Designing a minibinder against a clostridial cyclodeaminase/cyclohydrolase domain protein

The chemical problem at this site is to cover a mostly helical surface where methionines, leucines and isoleucines lie beside polar and charged groups. A binder must bury the greasy side chains without stranding the polar ones. The target is a cyclodeaminase/cyclohydrolase domain-containing protein from Clostridia, possibly a single domain of it, and the binder is a helical protein of 65 residues. All structures and binding outcomes here come from computation, not experiment.

Target sequence: MNDTAKICREISDSADMGKLALSRLIKRCRDASFCSVMADMFANYHELYNDAQEIIRELGRHDSGASPRQKKPMLIGLALNTAIDSTPSHLSEMLVQGCAMSLINIARAENECVRADAKAMCLCKRARRNEQENIQRLLKFV

Starting binder: DIIYALEVLIMAVSIAIRYLRRKIAALEKAGPTDENKRKIKKHKKIKDKLEKIRKILQKLLKKAQ

This is the structural model for those sequences.
């Protein structure tokens, strides 16, 4: 698989998963500060998703984001944890771990895809920085 | 991918277990009122079920690898 396509698909999948998780949690959120952070995270994932998708299209390829096989386990985990406790403290801890998993997957793709185009590598560094910043902001709520 | 799905589910169950442990510890520290004892028993029951589920998921992950 082309390195540019591979790295951008990882960013697209990660961003799509983030958008889905946040869209579900924002609806249940009653804390204005926590809602604001999640909304900003959603907006950042949306930009990353669109930018990754643009590069994939420029390569003449098609991608529809994360598959149902990726989405279903995440949604089950979200439902379990919100049913146990839906406070910002609990939900932020869950989101931090999701962001950490995403960060590792993006970093692994970056390390493997050494021949990716400069535009894709730049986007990848943005995606990594985004996850690091998400973790920093979320840790204030744990 | 089945490996990815199992990793996500194990993570989610682990988060829930850790939360319940913290709630139980806080209730034990708050003292042995009848209400606190009831909450501890409820949380322990849920936590024990999740620990069994996590063990099953971990076995499945090991086999898939």
């Amino acid at each position: 698989m082309n390195d540019t396509a591979k790295i951008c698909r990882e960013i697209s999948d990660s961003a799509d998963m983030g958008k889905l998780a946040l869209s579900r949690l924002i609806k249940r959120c009653r804390d204005a500060s926590f809602c604001s952070v999640m909304a900003d995270m959603f907006a950042n994932y949306h930009e990353l998703y669109n930018d990754a998708q643009e590069i994939i299209r420029e390569l003449g390829r098609h991608d529809s984001g994360a598959s149902p096989r990726q989405k279903k386990p995440m949604l089950i985990g979200l439902a379990l944890n919100t049913a146990i406790d839906s406070t910002p403290s609990h939900l932020s801890e869950m989101l931090v771990q999701g962001c950490a998993m995403s960060l590792i997957n993006i970093a692994r793709a970056e390390n493997e895809c050494v021949r990716a185009d400069a535009k894709a590598m730049c986007l990848c560094k943005r995606a990594r920085r985004n996850e690091q910043e998400n973790i920093q902001r979320l840790l204030k709520f744990v | 991918d089945i490996i990815y799905a199992l990793e996500v589910l194990i993570m989610a169950v682990s988060i829930a277990i850790r939360y319940l442990r913290r709630k139980i510890a806080a209730l034990e520290k708050a003292g042995p009122t009848d209400e606190n004892k009831r909450k501890i028993k409820k949380h322990k029951k849920i936590k024990d079920k999740l620990e069994k589920i996590r063990k099953i998921l971990q076995k499945l992950l090991k086999k898939a690898q």

The binder lays its first helix across the site, with some support from its second. Each step makes one substitution in the parent, the best design up to that point, and is judged against it.

Step 1 puts isoleucine in place of the binder's Leu9, which rests on target Pro73 and Ile76. The substitution is predicted to be neutral, and the parent stays. Isoleucine keeps Pro73 but loses Ile76, while binder Val8 slips off target Met74. Those contacts appear to be dispensable.

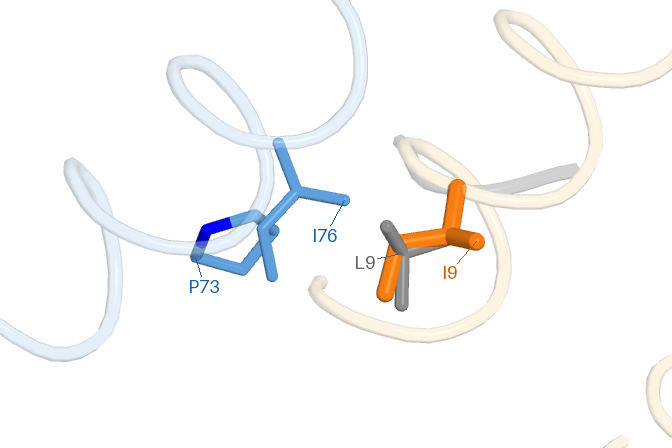
Isoleucine in place of binder Leu9 near Pro73 and Ile76, with the old side chain gray, the new one orange and target residues blue. These views use one predicted model apiece and draw its polar contacts as dashes; a bond that most other predictions lack is treated as absent in the text.

Step 2 tries glutamine in place of Ala16. This binder alanine touches target Leu80, and its backbone hydrogen-bonds to target Asn81. The variant comes out far behind in the prediction. It cannot be placed on the target with confidence, so its contacts are unknown. A long side chain probably has no room where the helices approach so closely.

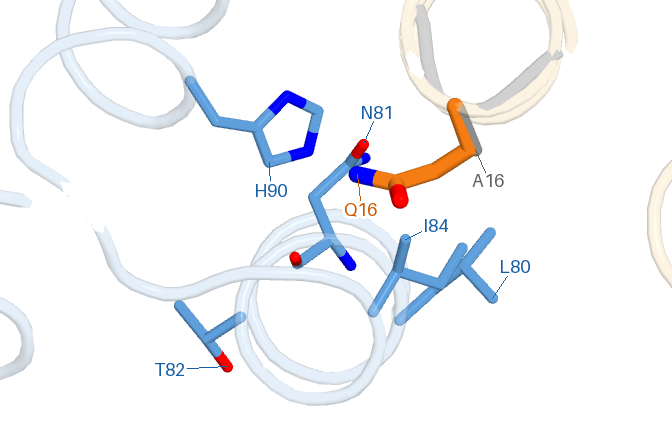
Glutamine in place of binder Ala16, laid onto the parent's pose beside target Leu80, Asn81 and Ile84.

Step 3 uses glycine in place of the same Ala16, removing the methyl group that meets target Leu80. This is a poorer predicted binder. The backbone bond to Asn81 survives, but the Leu80 contact disappears, as does that between binder Val8 and target Met74. The methyl likely fills a small space, and glycine also tends to destabilize helices.

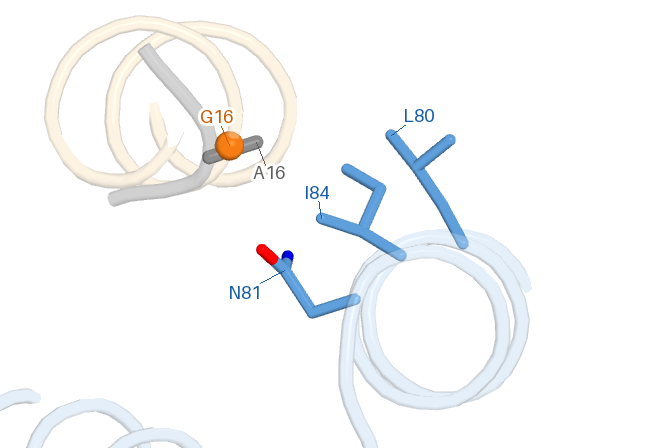
Glycine in place of binder Ala16, with target Leu80, Asn81 and Ile84.

Step 4 places tryptophan at binder position 16, again replacing the alanine against target Leu80 and Asn81. The prediction puts it far behind, and the starting design remains the parent. No reliable pose emerges. Taken with glutamine and glycine, this suggests a space sized for a methyl group and little more.

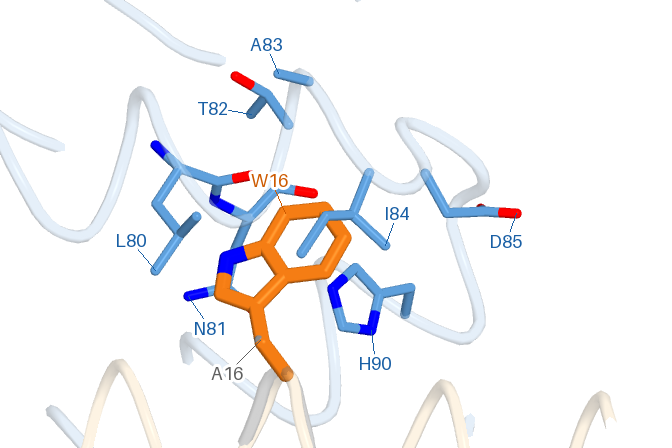
Tryptophan in place of binder Ala16, laid onto the parent's pose among target Leu80, Asn81, Ile84 and His90.

Step 5 introduces histidine in place of binder Val8, which lies against target Pro73, Met74 and Met101. It is predicted to be strongly deleterious and is dropped. Histidine reaches only Met101. Its larger, polar ring seems a poor match for this nonpolar patch.

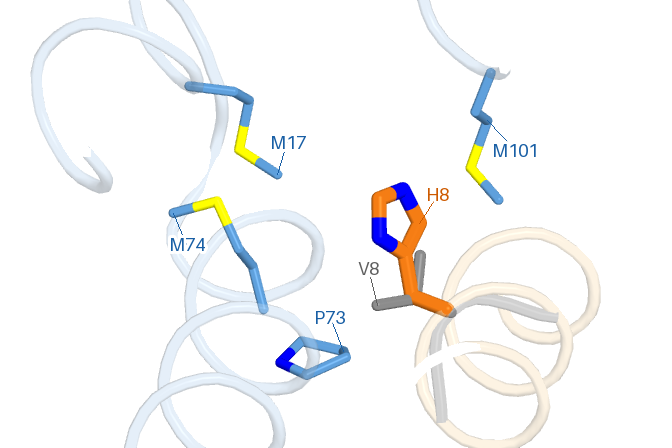
Histidine in place of binder Val8, with target Pro73, Met74 and Met101.

Step 6 puts phenylalanine in place of binder Ala12, which sits over target Gly77 and makes a backbone hydrogen bond to Asn81. The variant comes out ahead in the prediction and becomes the parent. The ring keeps both interactions and extends to target Met74, Leu78 and Met94. Because Gly77 has no side chain, it plausibly leaves a hydrophobic hollow that alanine underfills. Filling it apparently outweighs the contacts lost nearby, those of binder Val8 with target Met74 and Met101 and of binder Met11 with target Gln97.

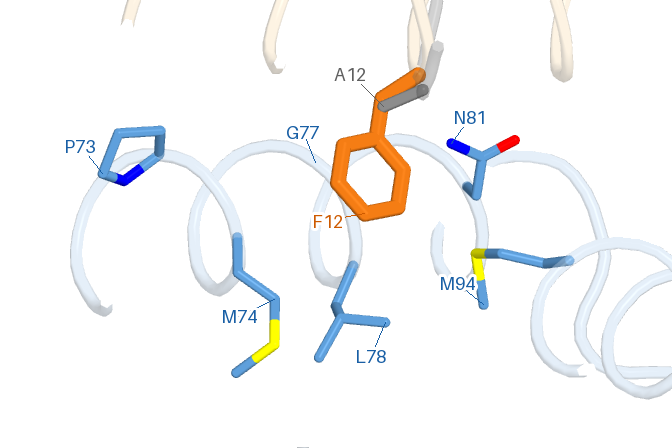
Phenylalanine in place of binder Ala12, among target Met74, Gly77, Leu78 and Met94.

Step 7 tries valine in place of binder Tyr4, which leans on target Gln70. The result is a poorer predicted binder and is set aside. Valine has no lasting contact with the target, although binder Val8 regains Met74. The short side chain probably cannot span the gap at this end of the helix.

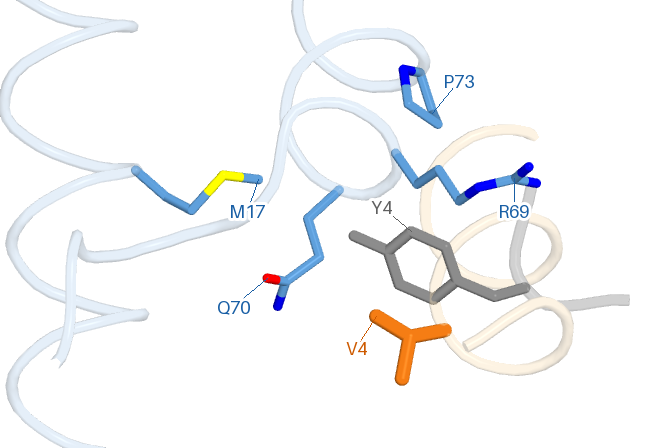
Valine in place of binder Tyr4, near target Met17 and Gln70.

Step 8 moves to the binder's second helix, with isoleucine in place of Leu50, a neighbor of target Leu80. The prediction is essentially level, so leucine stays. Isoleucine only grazes target Leu80 and Ile84, which suggests that close packing here contributes little.

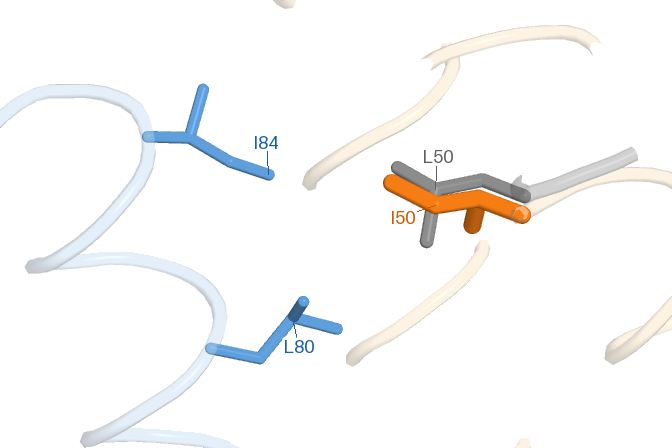
Isoleucine in place of binder Leu50, with target Leu80 and Ile84.

Step 9 substitutes asparagine in place of binder Phe12, whose ring touches target Met74, Gly77, Leu78 and Met94. This falls far behind in the prediction, and phenylalanine is retained. The binder shifts on the target. Asparagine keeps only Gly77 and the backbone bond to Asn81, and binder Met11 loses target Met101. An amide in a greasy hollow likely gives up its water without finding good partners.

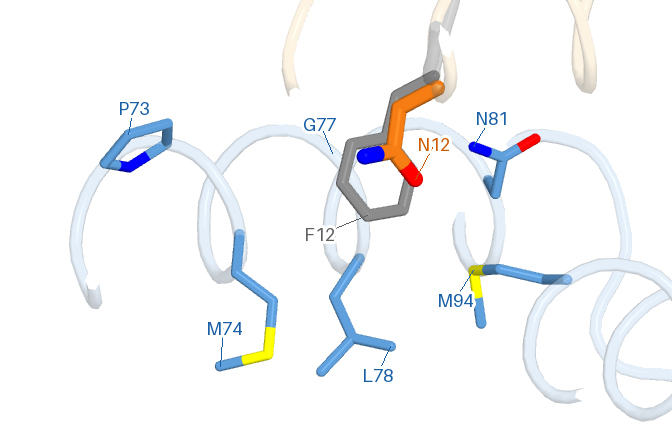
Asparagine in place of binder Phe12, among target Met74, Gly77, Leu78 and Met94.

Step 10 puts arginine in place of binder Tyr19, which contacts target Ile84, Asp85 and His90 and hydrogen-bonds to Asp85. The substitution is predicted to be beneficial and is carried forward. Arginine gives up Ile84 but stays against Asp85 and His90, forming a salt bridge with Asp85 and a hydrogen bond to target Thr87. Binder Ala16 also regains contact with target Leu80. A positive, flexible hydrogen-bond donor probably suits this acidic loop better than a phenol does.

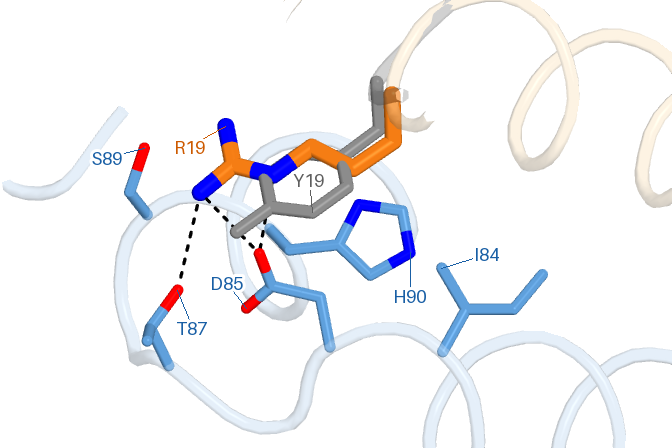
Arginine in place of binder Tyr19, with target Asp85, Thr87 and His90.

Step 11 tries leucine in place of Ile46, a residue of the binder's second helix with no consistent target contact. Its predicted effect is neutral, and it is not adopted. Leucine does reach target Ile84, but an added contact at the rim seems to be worth little.

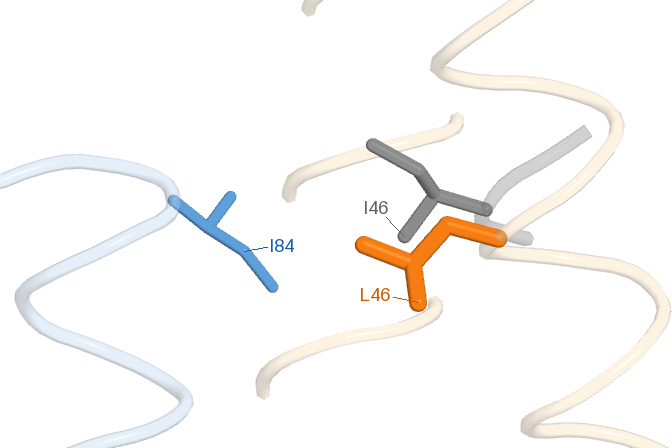
Leucine in place of binder Ile46, beside target Ile84.

Step 12 uses leucine in place of binder Phe12, the ring in the hollow of target Met74, Gly77, Leu78 and Met94. The two come out about even in the prediction, so the parent is unchanged. Leucine misses Leu78 but holds the rest, including the backbone bond to Asn81. Binder Val8 trades target Pro73 for Met74, and binder Arg19 and Lys23 pick up target Ile84. Hydrophobic bulk appears to matter more here than aromaticity.

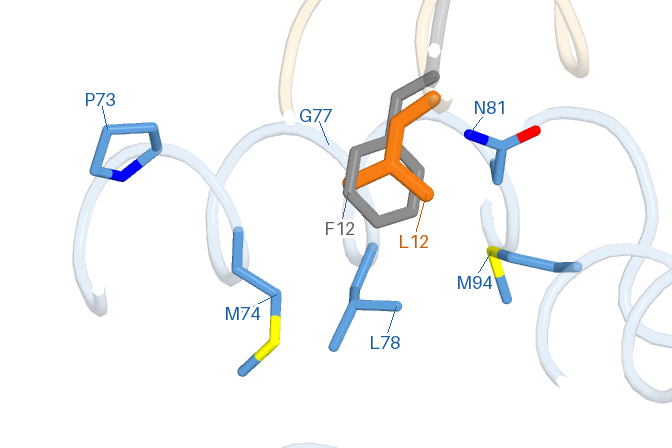
Leucine in place of binder Phe12, among target Met74, Gly77, Leu78 and Met94.

Step 13 puts phenylalanine in place of binder Tyr4, which in this parent touches target Gln70 and Met101. Predicted binding is about the same, and tyrosine stays. The new ring lies on target Met17 and Gln70. Given the valine result, the reach of the ring probably counts for more than the hydroxyl.

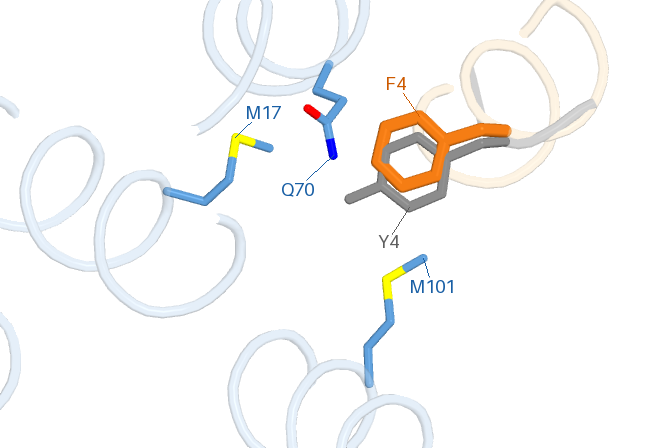
Phenylalanine in place of binder Tyr4, with target Met17, Gln70 and Met101.

Step 14 introduces phenylalanine in place of binder Met11, which rests on target Met101. This is a better predicted binder and takes over as parent. The ring covers target Gln97 as well as Met101. A broad, rigid side chain may bury more of this surface while giving up less freedom of movement than methionine.

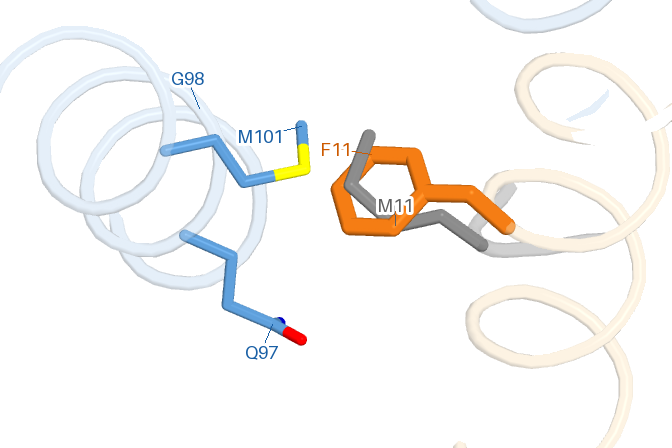
Phenylalanine in place of binder Met11, near target Gln97, Gly98 and Met101.

Step 15 tries glycine in place of binder Phe12, removing the ring from target Met74, Gly77, Leu78 and Met94. It is predicted to be deleterious and is discarded. Only the backbone bond to Asn81 remains at this position. Binder Val8 gains target Met74 and binder Ile15 gains target Asn81, but these seem not to make up for an empty hollow.

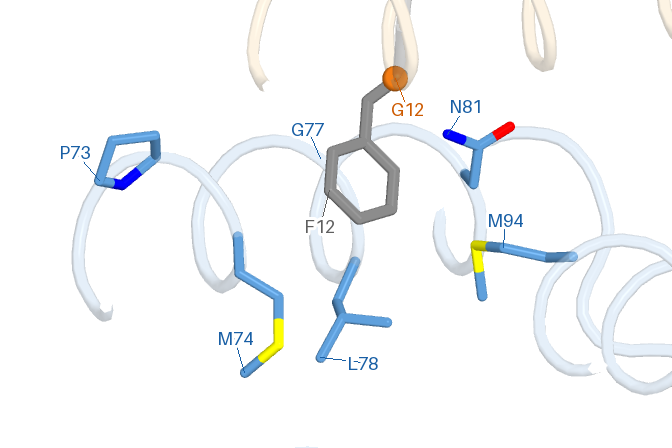
Glycine in place of binder Phe12, among target Met74, Gly77, Leu78 and Met94.

Step 16 puts tryptophan in place of binder Leu20, which sits against target Ile84. The variant comes out far behind in the prediction, and leucine is kept. Tryptophan still touches Ile84, while binder Ile15 gains target Met94 and binder Lys23 gains target Asp85. The contacts do not explain the decline, though the bulky ring may strain the binder's own packing.

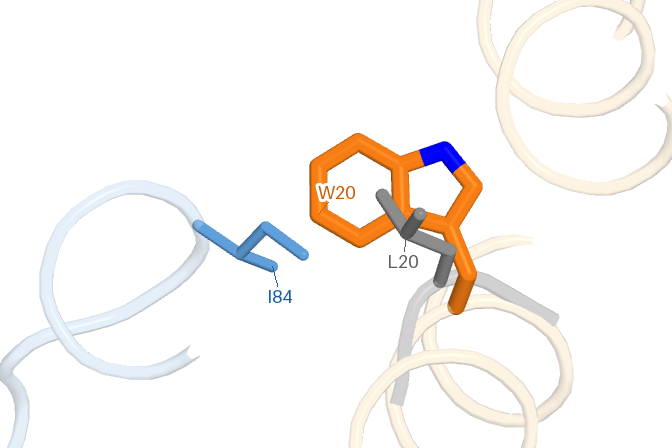
Tryptophan in place of binder Leu20, beside target Ile84.

The best design overall carries phenylalanine in place of both Met11 and Ala12, and arginine in place of Tyr19. It is a far better predicted binder than the starting design, and its interface is modelled with confidence.

Final binder: DIIYALEVLIFFVSIAIRRLRRKIAALEKAGPTDENKRKIKKHKKIKDKLEKIRKILQKLLKKAQ

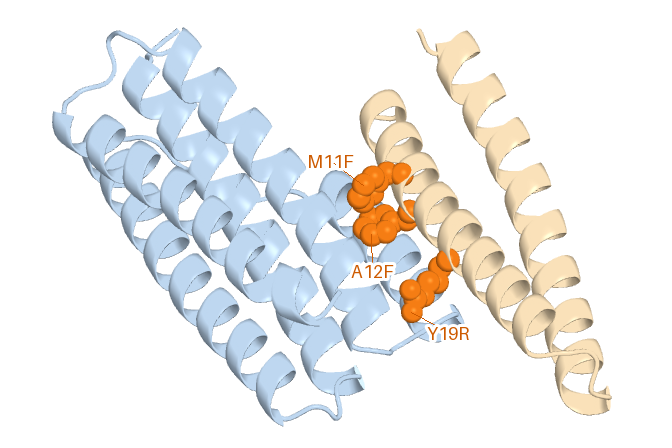
The final complex, with the target pale blue, the binder pale orange and the side chains that differ from the start as orange spheres.

The predictions favor a binder whose first helix is hydrophobic over the middle of the site and positively charged toward the target's acidic residues. Binder position 12 needs a large nonpolar side chain, phenylalanine or leucine, over target Gly77 and between Met74 and Met94. Position 11 favors phenylalanine against target Gln97 and Met101, and position 4 an aromatic ring that reaches target Gln70. Position 16 does best with alanine, beside target Leu80 and Asn81. Position 19 favors arginine facing target Asp85 and Thr87. In the final model, binder Lys23 also pairs with Asp85, and binder Arg18 and Arg22 with target Glu93, though none of these was varied.

Exchanging leucine and isoleucine at binder positions 9, 46 and 50 makes little predicted difference. The choices to avoid, according to the predictions, are glycine or a large side chain at 16, a small or polar residue at 12, histidine at 8, valine at 4 and tryptophan at 20.